# Minibinder mutations against ribose-5-phosphate isomerase

The target is ribose-5-phosphate isomerase from Clostridiaceae.

Target sequence: MFCERKYENIINILCKAKGVSKKELMNVLEEEECEYLFFLLLKKYNCLDEERLMKDFNLKNVENKSKIAEEKFFVNHQFREGYFEVLNHIKKIG

Starting binder sequence: MSELEKYVEKYGGGDEELKKAIKELSERMQKAILSMLKKASDDDRRKEILEMVKEYIEKKKAQ

The two are predicted to dock like this:
Amino acid sequence: MFCERKYENIINILCKAKGVSKKELMNVLEEEECEYLFFLLLKKYNCLDEERLMKDFNLKNVENKSKIAEEKFFVNHQFREGYFEVLNHIKKIG
Amino acid sequence: MSELEKYVEKYGGGDEELKKAIKELSERMQKAILSMLKKASDDDRRKEILEMVKEYIEKKKAQ
Repeated sequence: MFCERKYENIINILCKAKGVSKKELMNVLEEEECEYLFFLLLKKYNCLDEERLMKDFNLKNVENKSKIAEEKFFVNHQFREGYFEVLNHIKKIG
Repeated sequence: MSELEKYVEKYGGGDEELKKAIKELSERMQKAILSMLKKASDDDRRKEILEMVKEYIEKKKAQ
């Protein structure tokens, strides 16, 4: 079940960790790898919702890109480590 | 008991269905999972890897 409070909390934590506003986070998410990490984080917390992401960040093809992010997690060690570092920040702040 | 089975036993939370499901995966996929678990820098990462594997298997079954 989608949890709006958790969705907003993750976004706020990411903004704080990156030192950016929510609007600036949109620009950060233009980078493909950042977008993939974002999808994996949202998926972990059951906050991956295509309509909400389109509304808030103008992100498209969320389901397909989420599958690509999952494959990247399994095959790419550097991407996996980057995901864990962000996840650790969320766990420390959260 | 295989090396992979030892990692799943230690970090899989006692999930016997996950243990069985991992053994049904291709040998190539089992090798990949073991490599990920060995390369992980701490035990929390090993647990997260197995959670991701569990979701992958569950998603595959739903298809």

Every structure and outcome here is computed, and none is measured in an assay.

## Trial 1

Q: The reference, or best design so far, is the starting binder. Its Glu48 forms salt bridges with target Lys44 and Lys91, and its Met52 rests on target Phe73 and Phe74. Is predicted binding increased, decreased or unchanged by p.Glu48Lys/p.Met52Val?

A: Decreased, so the reference stays. No reliable bound structure emerges. Lys48 may be repelled by the two lysines, and valine may be too short for the aromatic rings.

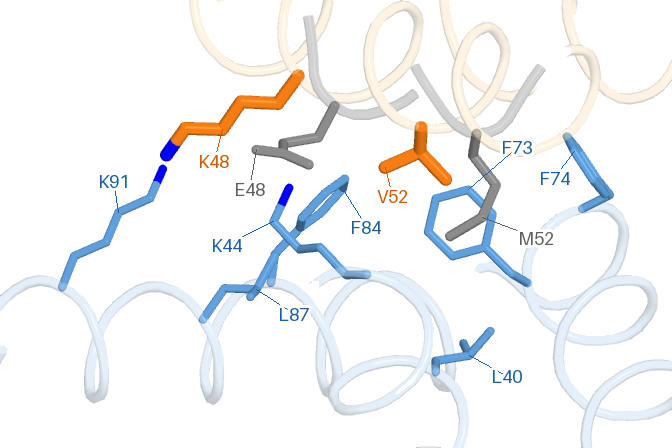
Binder p.Glu48Lys/p.Met52Val near target Lys44, Lys91, Phe73 and Phe74, with old side chains gray, new ones orange and target residues blue. Only one of the repeated predictions is pictured each time, with dashes for its possible hydrogen bonds; the description keeps to bonds found in a majority of the models.

## Trial 2

Q: Binder Met36 touches target Phe74 and Arg80, Arg45 pairs with target Glu81, and both Arg45 and Ile49 touch target Phe84. Would the p.Met36Phe/p.Arg45Glu/p.Ile49Leu variant lose grip in the prediction?

A: Yes, its predicted grip loosens, and the reference stands. The binder cannot be placed with confidence. Crowding by the rigid Phe36 ring is one possible cause.

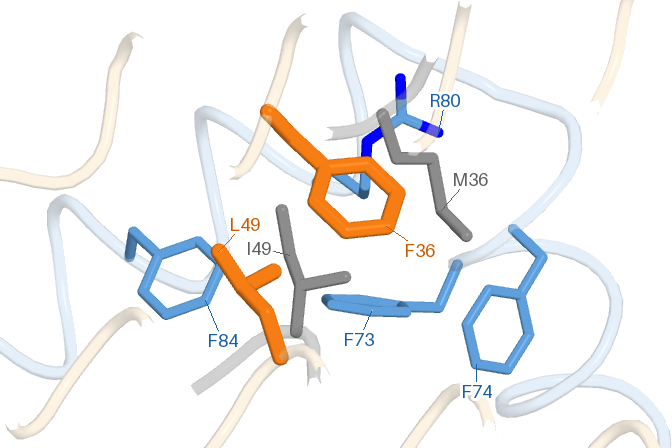
Binder p.Met36Phe/p.Ile49Leu beside target Phe73, Phe74, Arg80 and Phe84.

## Trial 3

Q: Binder Arg45 pairs with target Glu81, and Lys59 with target Glu70. Might p.Arg45Glu/p.Lys59Arg make a weaker predicted binder?

A: Not weaker; stronger, in fact, and this becomes the reference. Arg59 keeps the Glu70 bridge and adds packing on target Lys67, while binder Met52 reaches target Tyr83. That packing may outweigh Glu45 now facing the like-charged Glu81, though neither mutation is isolated.

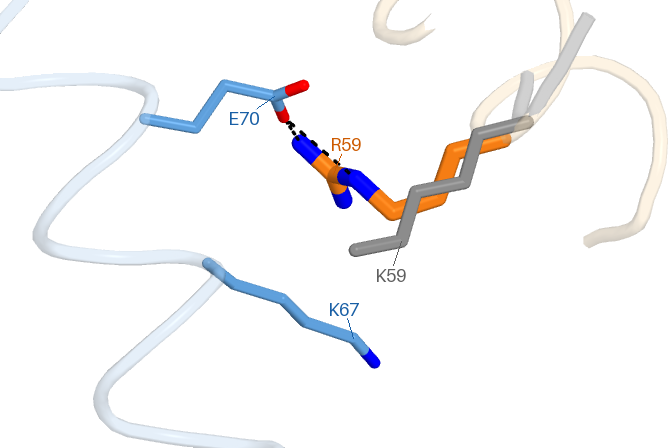
Binder p.Lys59Arg with target Lys67 and Glu70.

## Trial 4

Q: Binder Ser41, in a loop, only grazes target Glu81. Is p.Ser41Arg likely to strengthen predicted binding?

A: Yes, and it joins the reference. Arg41 lies against Glu81 and forms a salt bridge with it. The longer polar side chain probably supplies a partner that this carboxylate lost with binder Arg45.

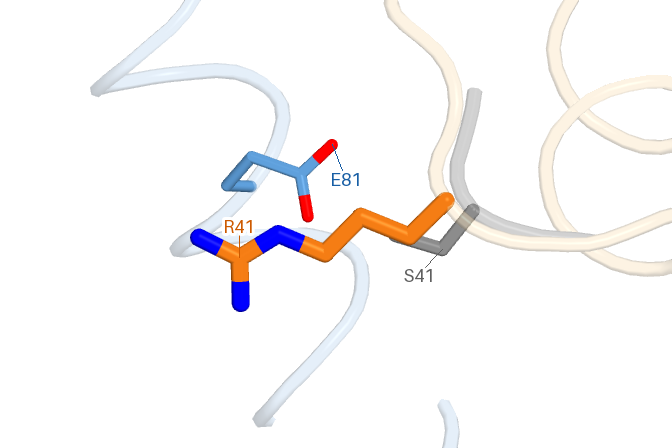
Binder p.Ser41Arg with target Glu81.

## Trial 5

Q: On binder helix 3, Met36 touches target Phe74 and Arg80, and Lys39 touches target His77. Binder Lys61 has no lasting target contact. Does p.Met36Ala/p.Lys39Gln/p.Lys61Gln gain or lose predicted affinity?

A: It gains a great deal, and all three mutations enter the reference. Ala36 still touches Arg80, while Gln39 keeps His77 and hydrogen-bonds to Arg80. Binder Met29 now reaches target Glu71, and Ala32 reaches target Phe74 and Val75. Less bulk at 36 and less positive charge near Arg80 may let the helix settle closer. Gln61 remains out of contact.

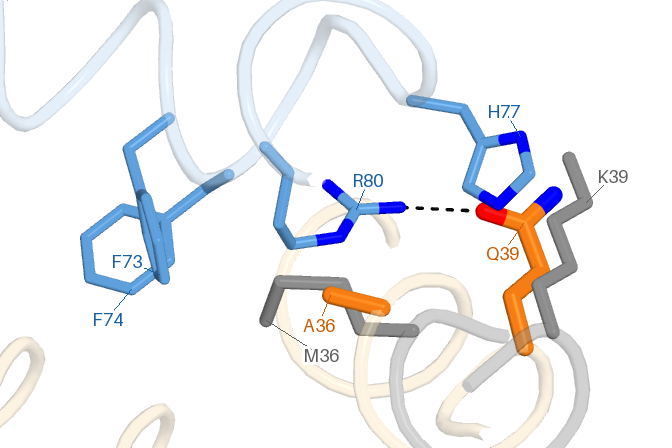
Binder p.Met36Ala/p.Lys39Gln near target Phe74, His77 and Arg80.

## Trial 6

Q: Binder Tyr56 lies across target Glu70, Glu71 and Phe74 and hydrogen-bonds to Glu71. Binder Gln63 has no stable partner. How would you classify the effect of p.Tyr56Asn/p.Gln63Trp on predicted binding?

A: Decreased; neither mutation is kept. Asn56 offers only a hydrogen bond to Glu70, and binder Trp63 touches target Glu63. These apparently cannot replace the tyrosine ring's broad packing.

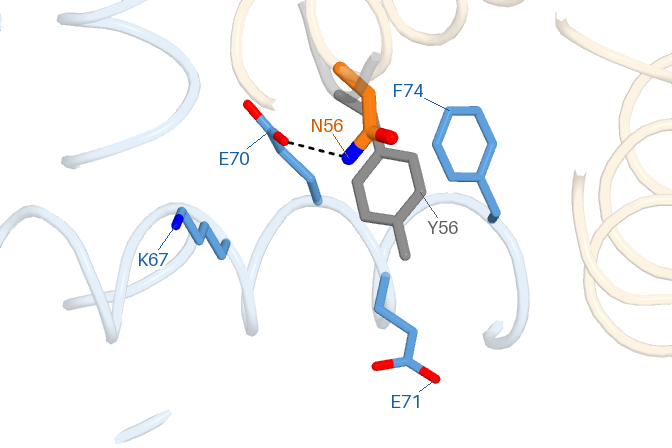
Binder p.Tyr56Asn near target Glu70, Glu71 and Phe74.

## Trial 7

Q: Binder Arg41 forms a salt bridge with target Glu81. Would p.Arg41Asn loosen the modelled grip?

A: No, the modelled grip stays about the same, and the reference keeps arginine. Asn41 hydrogen-bonds to Glu81, suggesting that a polar partner matters here more than a full charge.

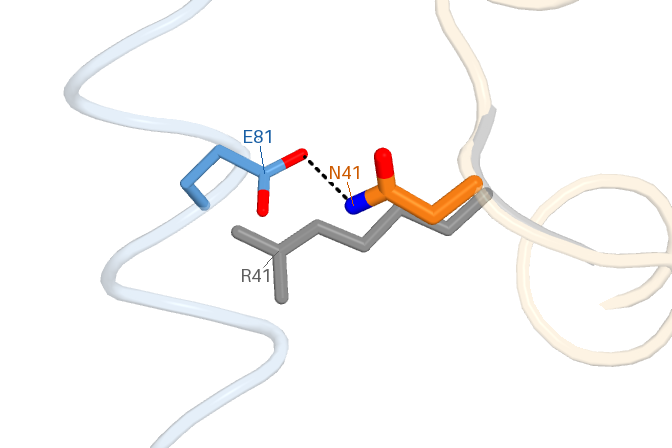
Binder p.Arg41Asn with target Glu81.

## Trial 8

Q: Binder Ala32 touches target Phe74 and Val75, Val53 touches Phe74, and Arg59 bridges target Glu63 and Glu70. Could you tell me whether p.Ala32Leu/p.Val53Ile/p.Arg59His makes a weaker predicted binder?

A: Yes, a weaker one, so the reference holds. Leu32 touches only Val75, Ile53 stays on Phe74, and His59 trades both bridges for a hydrogen bond to Glu70. Added bulk around Phe74 may disturb the fit, but the causes cannot be separated.

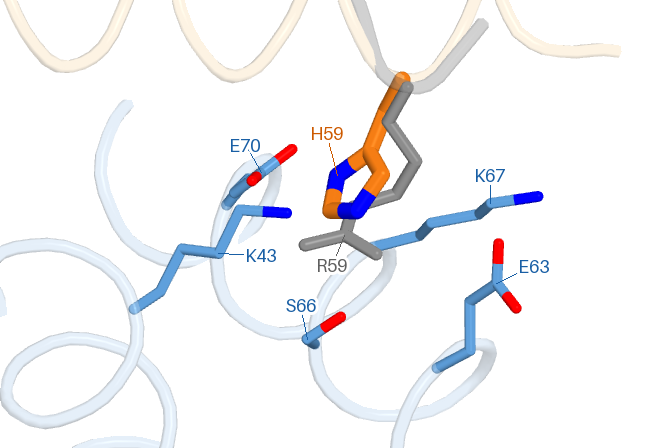
Binder p.Arg59His near target Glu63, Ser66, Lys67 and Glu70.

## Trial 9

Q: Binder Gly12 sits in a loop without a lasting target contact. Is p.Gly12Ala expected to strengthen binding?

A: No, it is predicted to be about neutral and is not kept. Ala12 makes no lasting contact either, which probably explains the indifference.

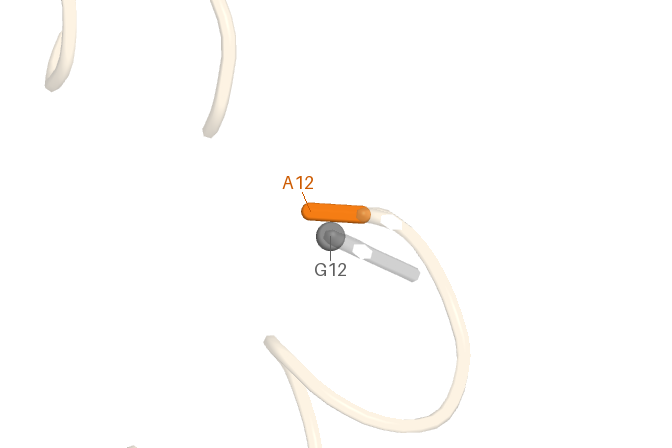
Binder p.Gly12Ala, with no target residue near enough to draw.

## Trial 10

Q: Binder Ile33 touches target Phe74, Gln39 engages target His77 and Arg80, and Arg59 bridges target Glu63 and Glu70. Does p.Ile33Tyr/p.Gln39Gly/p.Arg59Phe gain or lose computed affinity?

A: It loses heavily and is discarded. Tyr33 still touches Phe74, but Gly39 loses both partners and Phe59 touches only target Lys67. Binder Met29 also leaves target Glu71 and Phe74. Losing polar contacts on both helices at once is a plausible cause.

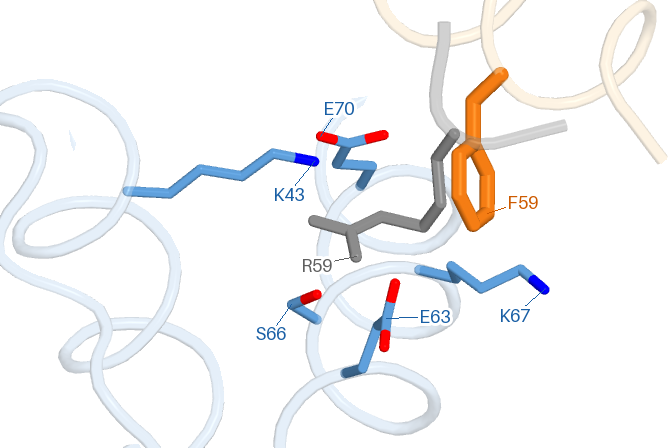
Binder p.Arg59Phe near target Glu63, Lys67 and Glu70.

## Trial 11

Q: Binder Ala36 touches target Arg80, while Met52 nestles among target Leu40, Phe73, Phe74 and Tyr83. Is predicted binding increased, decreased or unchanged by p.Ala36Asp/p.Met52Val?

A: Decreased, and the reference stays. Asp36 gains a salt bridge with Arg80, but Val52 misses Leu40 and Tyr83, and binder Ala32 and Gln39 lose packing. The new charge pair seems not to repay the lost fit.

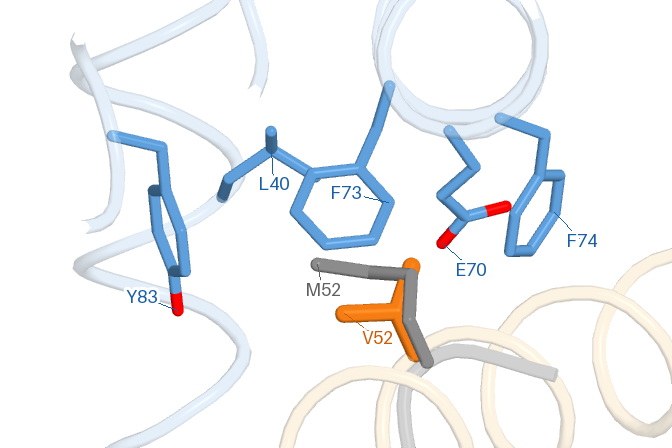
Binder p.Met52Val near target Leu40, Phe73, Phe74 and Tyr83.

## Trial 12

Q: Binder Met52 occupies that same hydrophobic patch, Glu55 pairs with target Lys43, and Tyr56 covers target Glu70, Glu71 and Phe74. Would p.Met52Phe/p.Glu55Tyr/p.Tyr56Arg lose grip in the prediction?

A: Yes, its predicted grip loosens greatly, and it is set aside. Phe52 keeps methionine's partners, Tyr55 leans on target Lys43 and Lys44 without a salt bridge, and Arg56 only brushes Glu70 and Phe74. As in trial 6, removing the ring at 56 probably contributes.

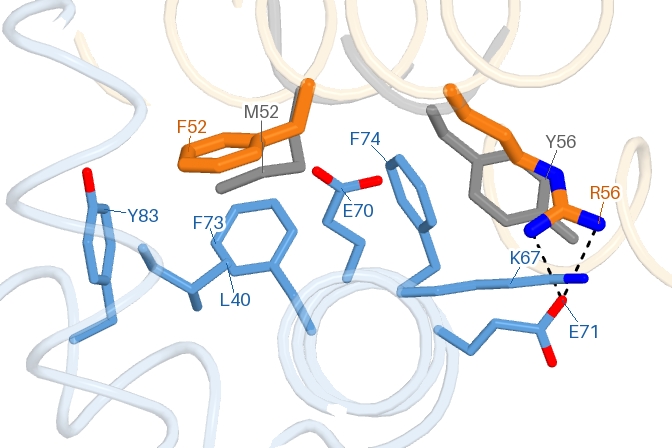
Binder p.Met52Phe/p.Tyr56Arg near target Leu40, Glu70, Phe73, Phe74 and Tyr83.

## Trial 13

Q: Binder Ile33 touches target Phe74, Gln39 hydrogen-bonds to target Arg80, and Glu48 bridges target Lys44 and Lys91. Might p.Ile33Met/p.Gln39Asn/p.Glu48Arg make a weaker predicted binder?

A: Yes, a weaker one; the reference is unchanged. Met33 keeps Phe74, but the shorter Asn39 scarcely reaches Arg80. Arg48 hydrogen-bonds to target Asn88, yet loses both bridges and sits near the positive Lys91. Poor reach and charge repulsion may both count.

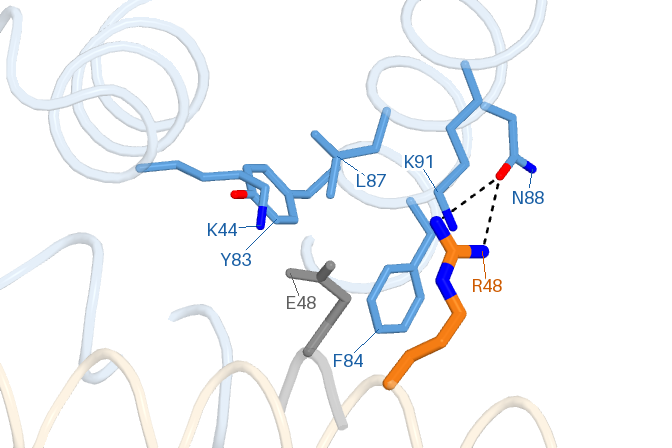
Binder p.Glu48Arg near target Lys44, Phe84, Asn88 and Lys91.

## Trial 14

Q: Binder Arg41 pairs with target Glu81, Glu55 pairs with target Lys43, and Gln63 has no stable partner. Is p.Arg41Trp/p.Glu55Asp/p.Gln63Arg likely to strengthen predicted binding?

A: No, it is predicted to weaken it sharply and is dropped. Trp41 lies against target Asn88 instead of Glu81, neither Asp55 nor Arg63 holds a contact, and binder Glu48 loses its bridge to target Lys91. The bulky tryptophan may shift the binder while leaving Glu81 unpaired.

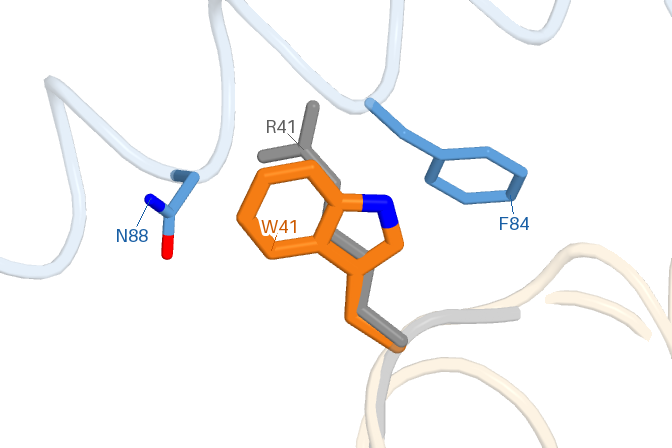
Binder p.Arg41Trp near target Phe84 and Asn88, with the old binder overlaid on the new pose.

## Trial 15

Q: Binder Glu45 touches target Phe84 near the like-charged Glu81, and Glu48 bridges target Lys44 and Lys91. Does p.Glu45Thr/p.Glu48Gln gain or lose predicted affinity?

A: It loses a great deal, so both glutamates stay. Thr45 keeps Phe84, Gln48 replaces two bridges with a hydrogen bond to Lys91, and binder Arg41 loses Glu81. Together with trials 1 and 13, this suggests that position 48 needs its negative charge.

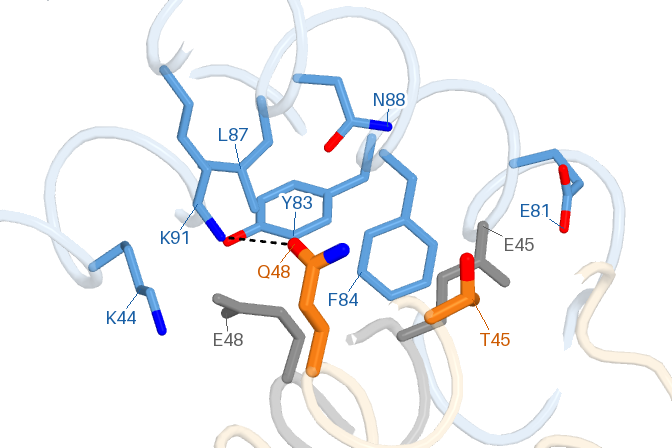
Binder p.Glu45Thr/p.Glu48Gln near target Lys44, Glu81, Phe84 and Lys91.

## Trial 16

Q: Binder Ile33 touches target Phe74, Ala36 touches target Arg80, and Gln39 engages Arg80 and target His77. How would you classify the effect of p.Ile33Leu/p.Ala36His/p.Gln39Ile on predicted binding?

A: Greatly decreased, and nothing is kept. No dependable bound structure emerges. His36 may crowd the site, as suspected for phenylalanine in trial 2, and isoleucine's side chain cannot hydrogen-bond to Arg80.

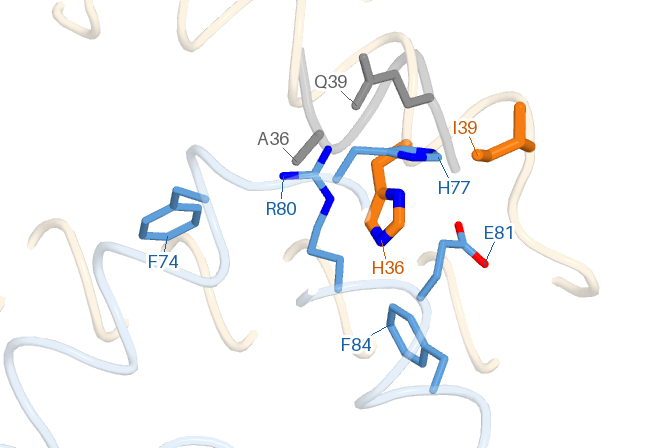
Binder p.Ala36His/p.Gln39Ile near target Phe74, His77 and Arg80.

## Trial 17

Q: Binder Glu55 pairs with target Lys43, Arg59 bridges target Glu63 and Glu70, and Lys60 lies near the like-charged target Lys67. Would p.Glu55Asp/p.Arg59Glu/p.Lys60Met loosen the modelled grip?

A: No, the modelled grip is about the same, and the reference stays. Glu59 takes over the Lys43 bridge and Met60 removes a positive charge near Lys67, although Asp55 and Glu59 both sit near the negative Glu70. This mixed-charge patch seems to accept more than one arrangement.

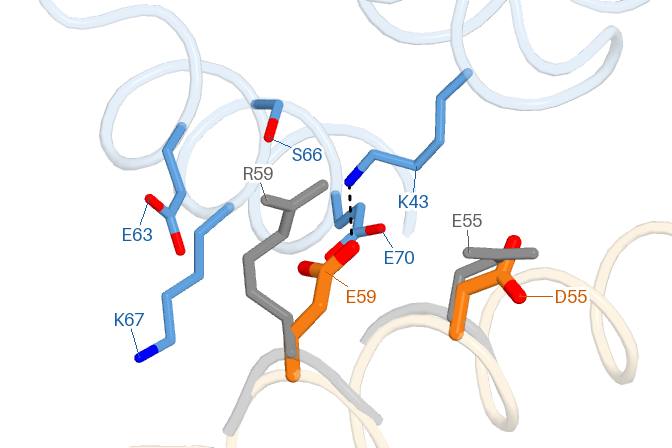
Binder p.Glu55Asp/p.Arg59Glu near target Lys43, Glu63, Lys67 and Glu70.

## The best design

The reference from trial 5 is best overall, with a confidently modelled interface and far better predicted binding than the start. It carries p.Met36Ala/p.Lys39Gln/p.Ser41Arg/p.Arg45Glu/p.Lys59Arg/p.Lys61Gln.

Final binder sequence: MSELEKYVEKYGGGDEELKKAIKELSERMQKAILSALKQARDDDERKEILEMVKEYIERKQAQ

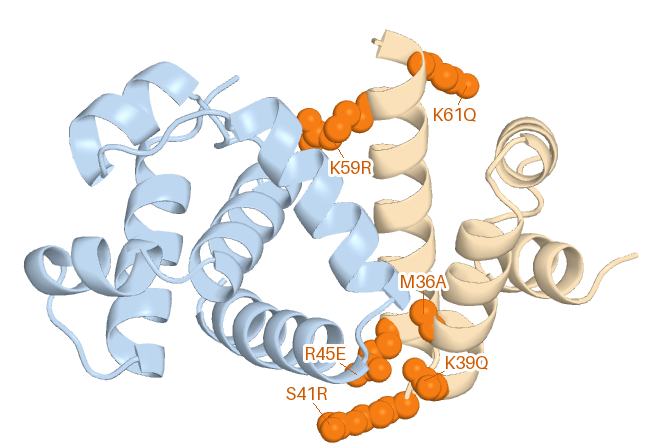
The whole final complex, with the target pale blue, the binder pale orange and side chains that differ from the start as orange spheres.

## What the predictions favor

Most mutations come in groups, so these preferences are largely inferred. The predictions favor close hydrophobic packing around target Phe74, supplied by binder Met29, Ala32, Ile33, Met52, Val53 and Tyr56. Flexible Met52 also reaches target Leu40, Phe73 and Tyr83, while Ile49 covers Phe73 and Phe84. Position 56 suits an aromatic ring that can also hydrogen-bond to target Glu71.

Around this core, the predictions favor a small residue at binder 36 and glutamine at 39, both facing target Arg80. They also favor arginine or asparagine at 41 for target Glu81, and glutamate at 48 for target Lys44 and Lys91. Binder Glu55 and Arg59 suit target Lys43, Glu63 and Glu70, though these charges can be rearranged together.

The predictions argue against rings at binder 36, tryptophan at 41, shortening 39 or 52, removing the ring at 56, and neutralizing or reversing the charge at 48.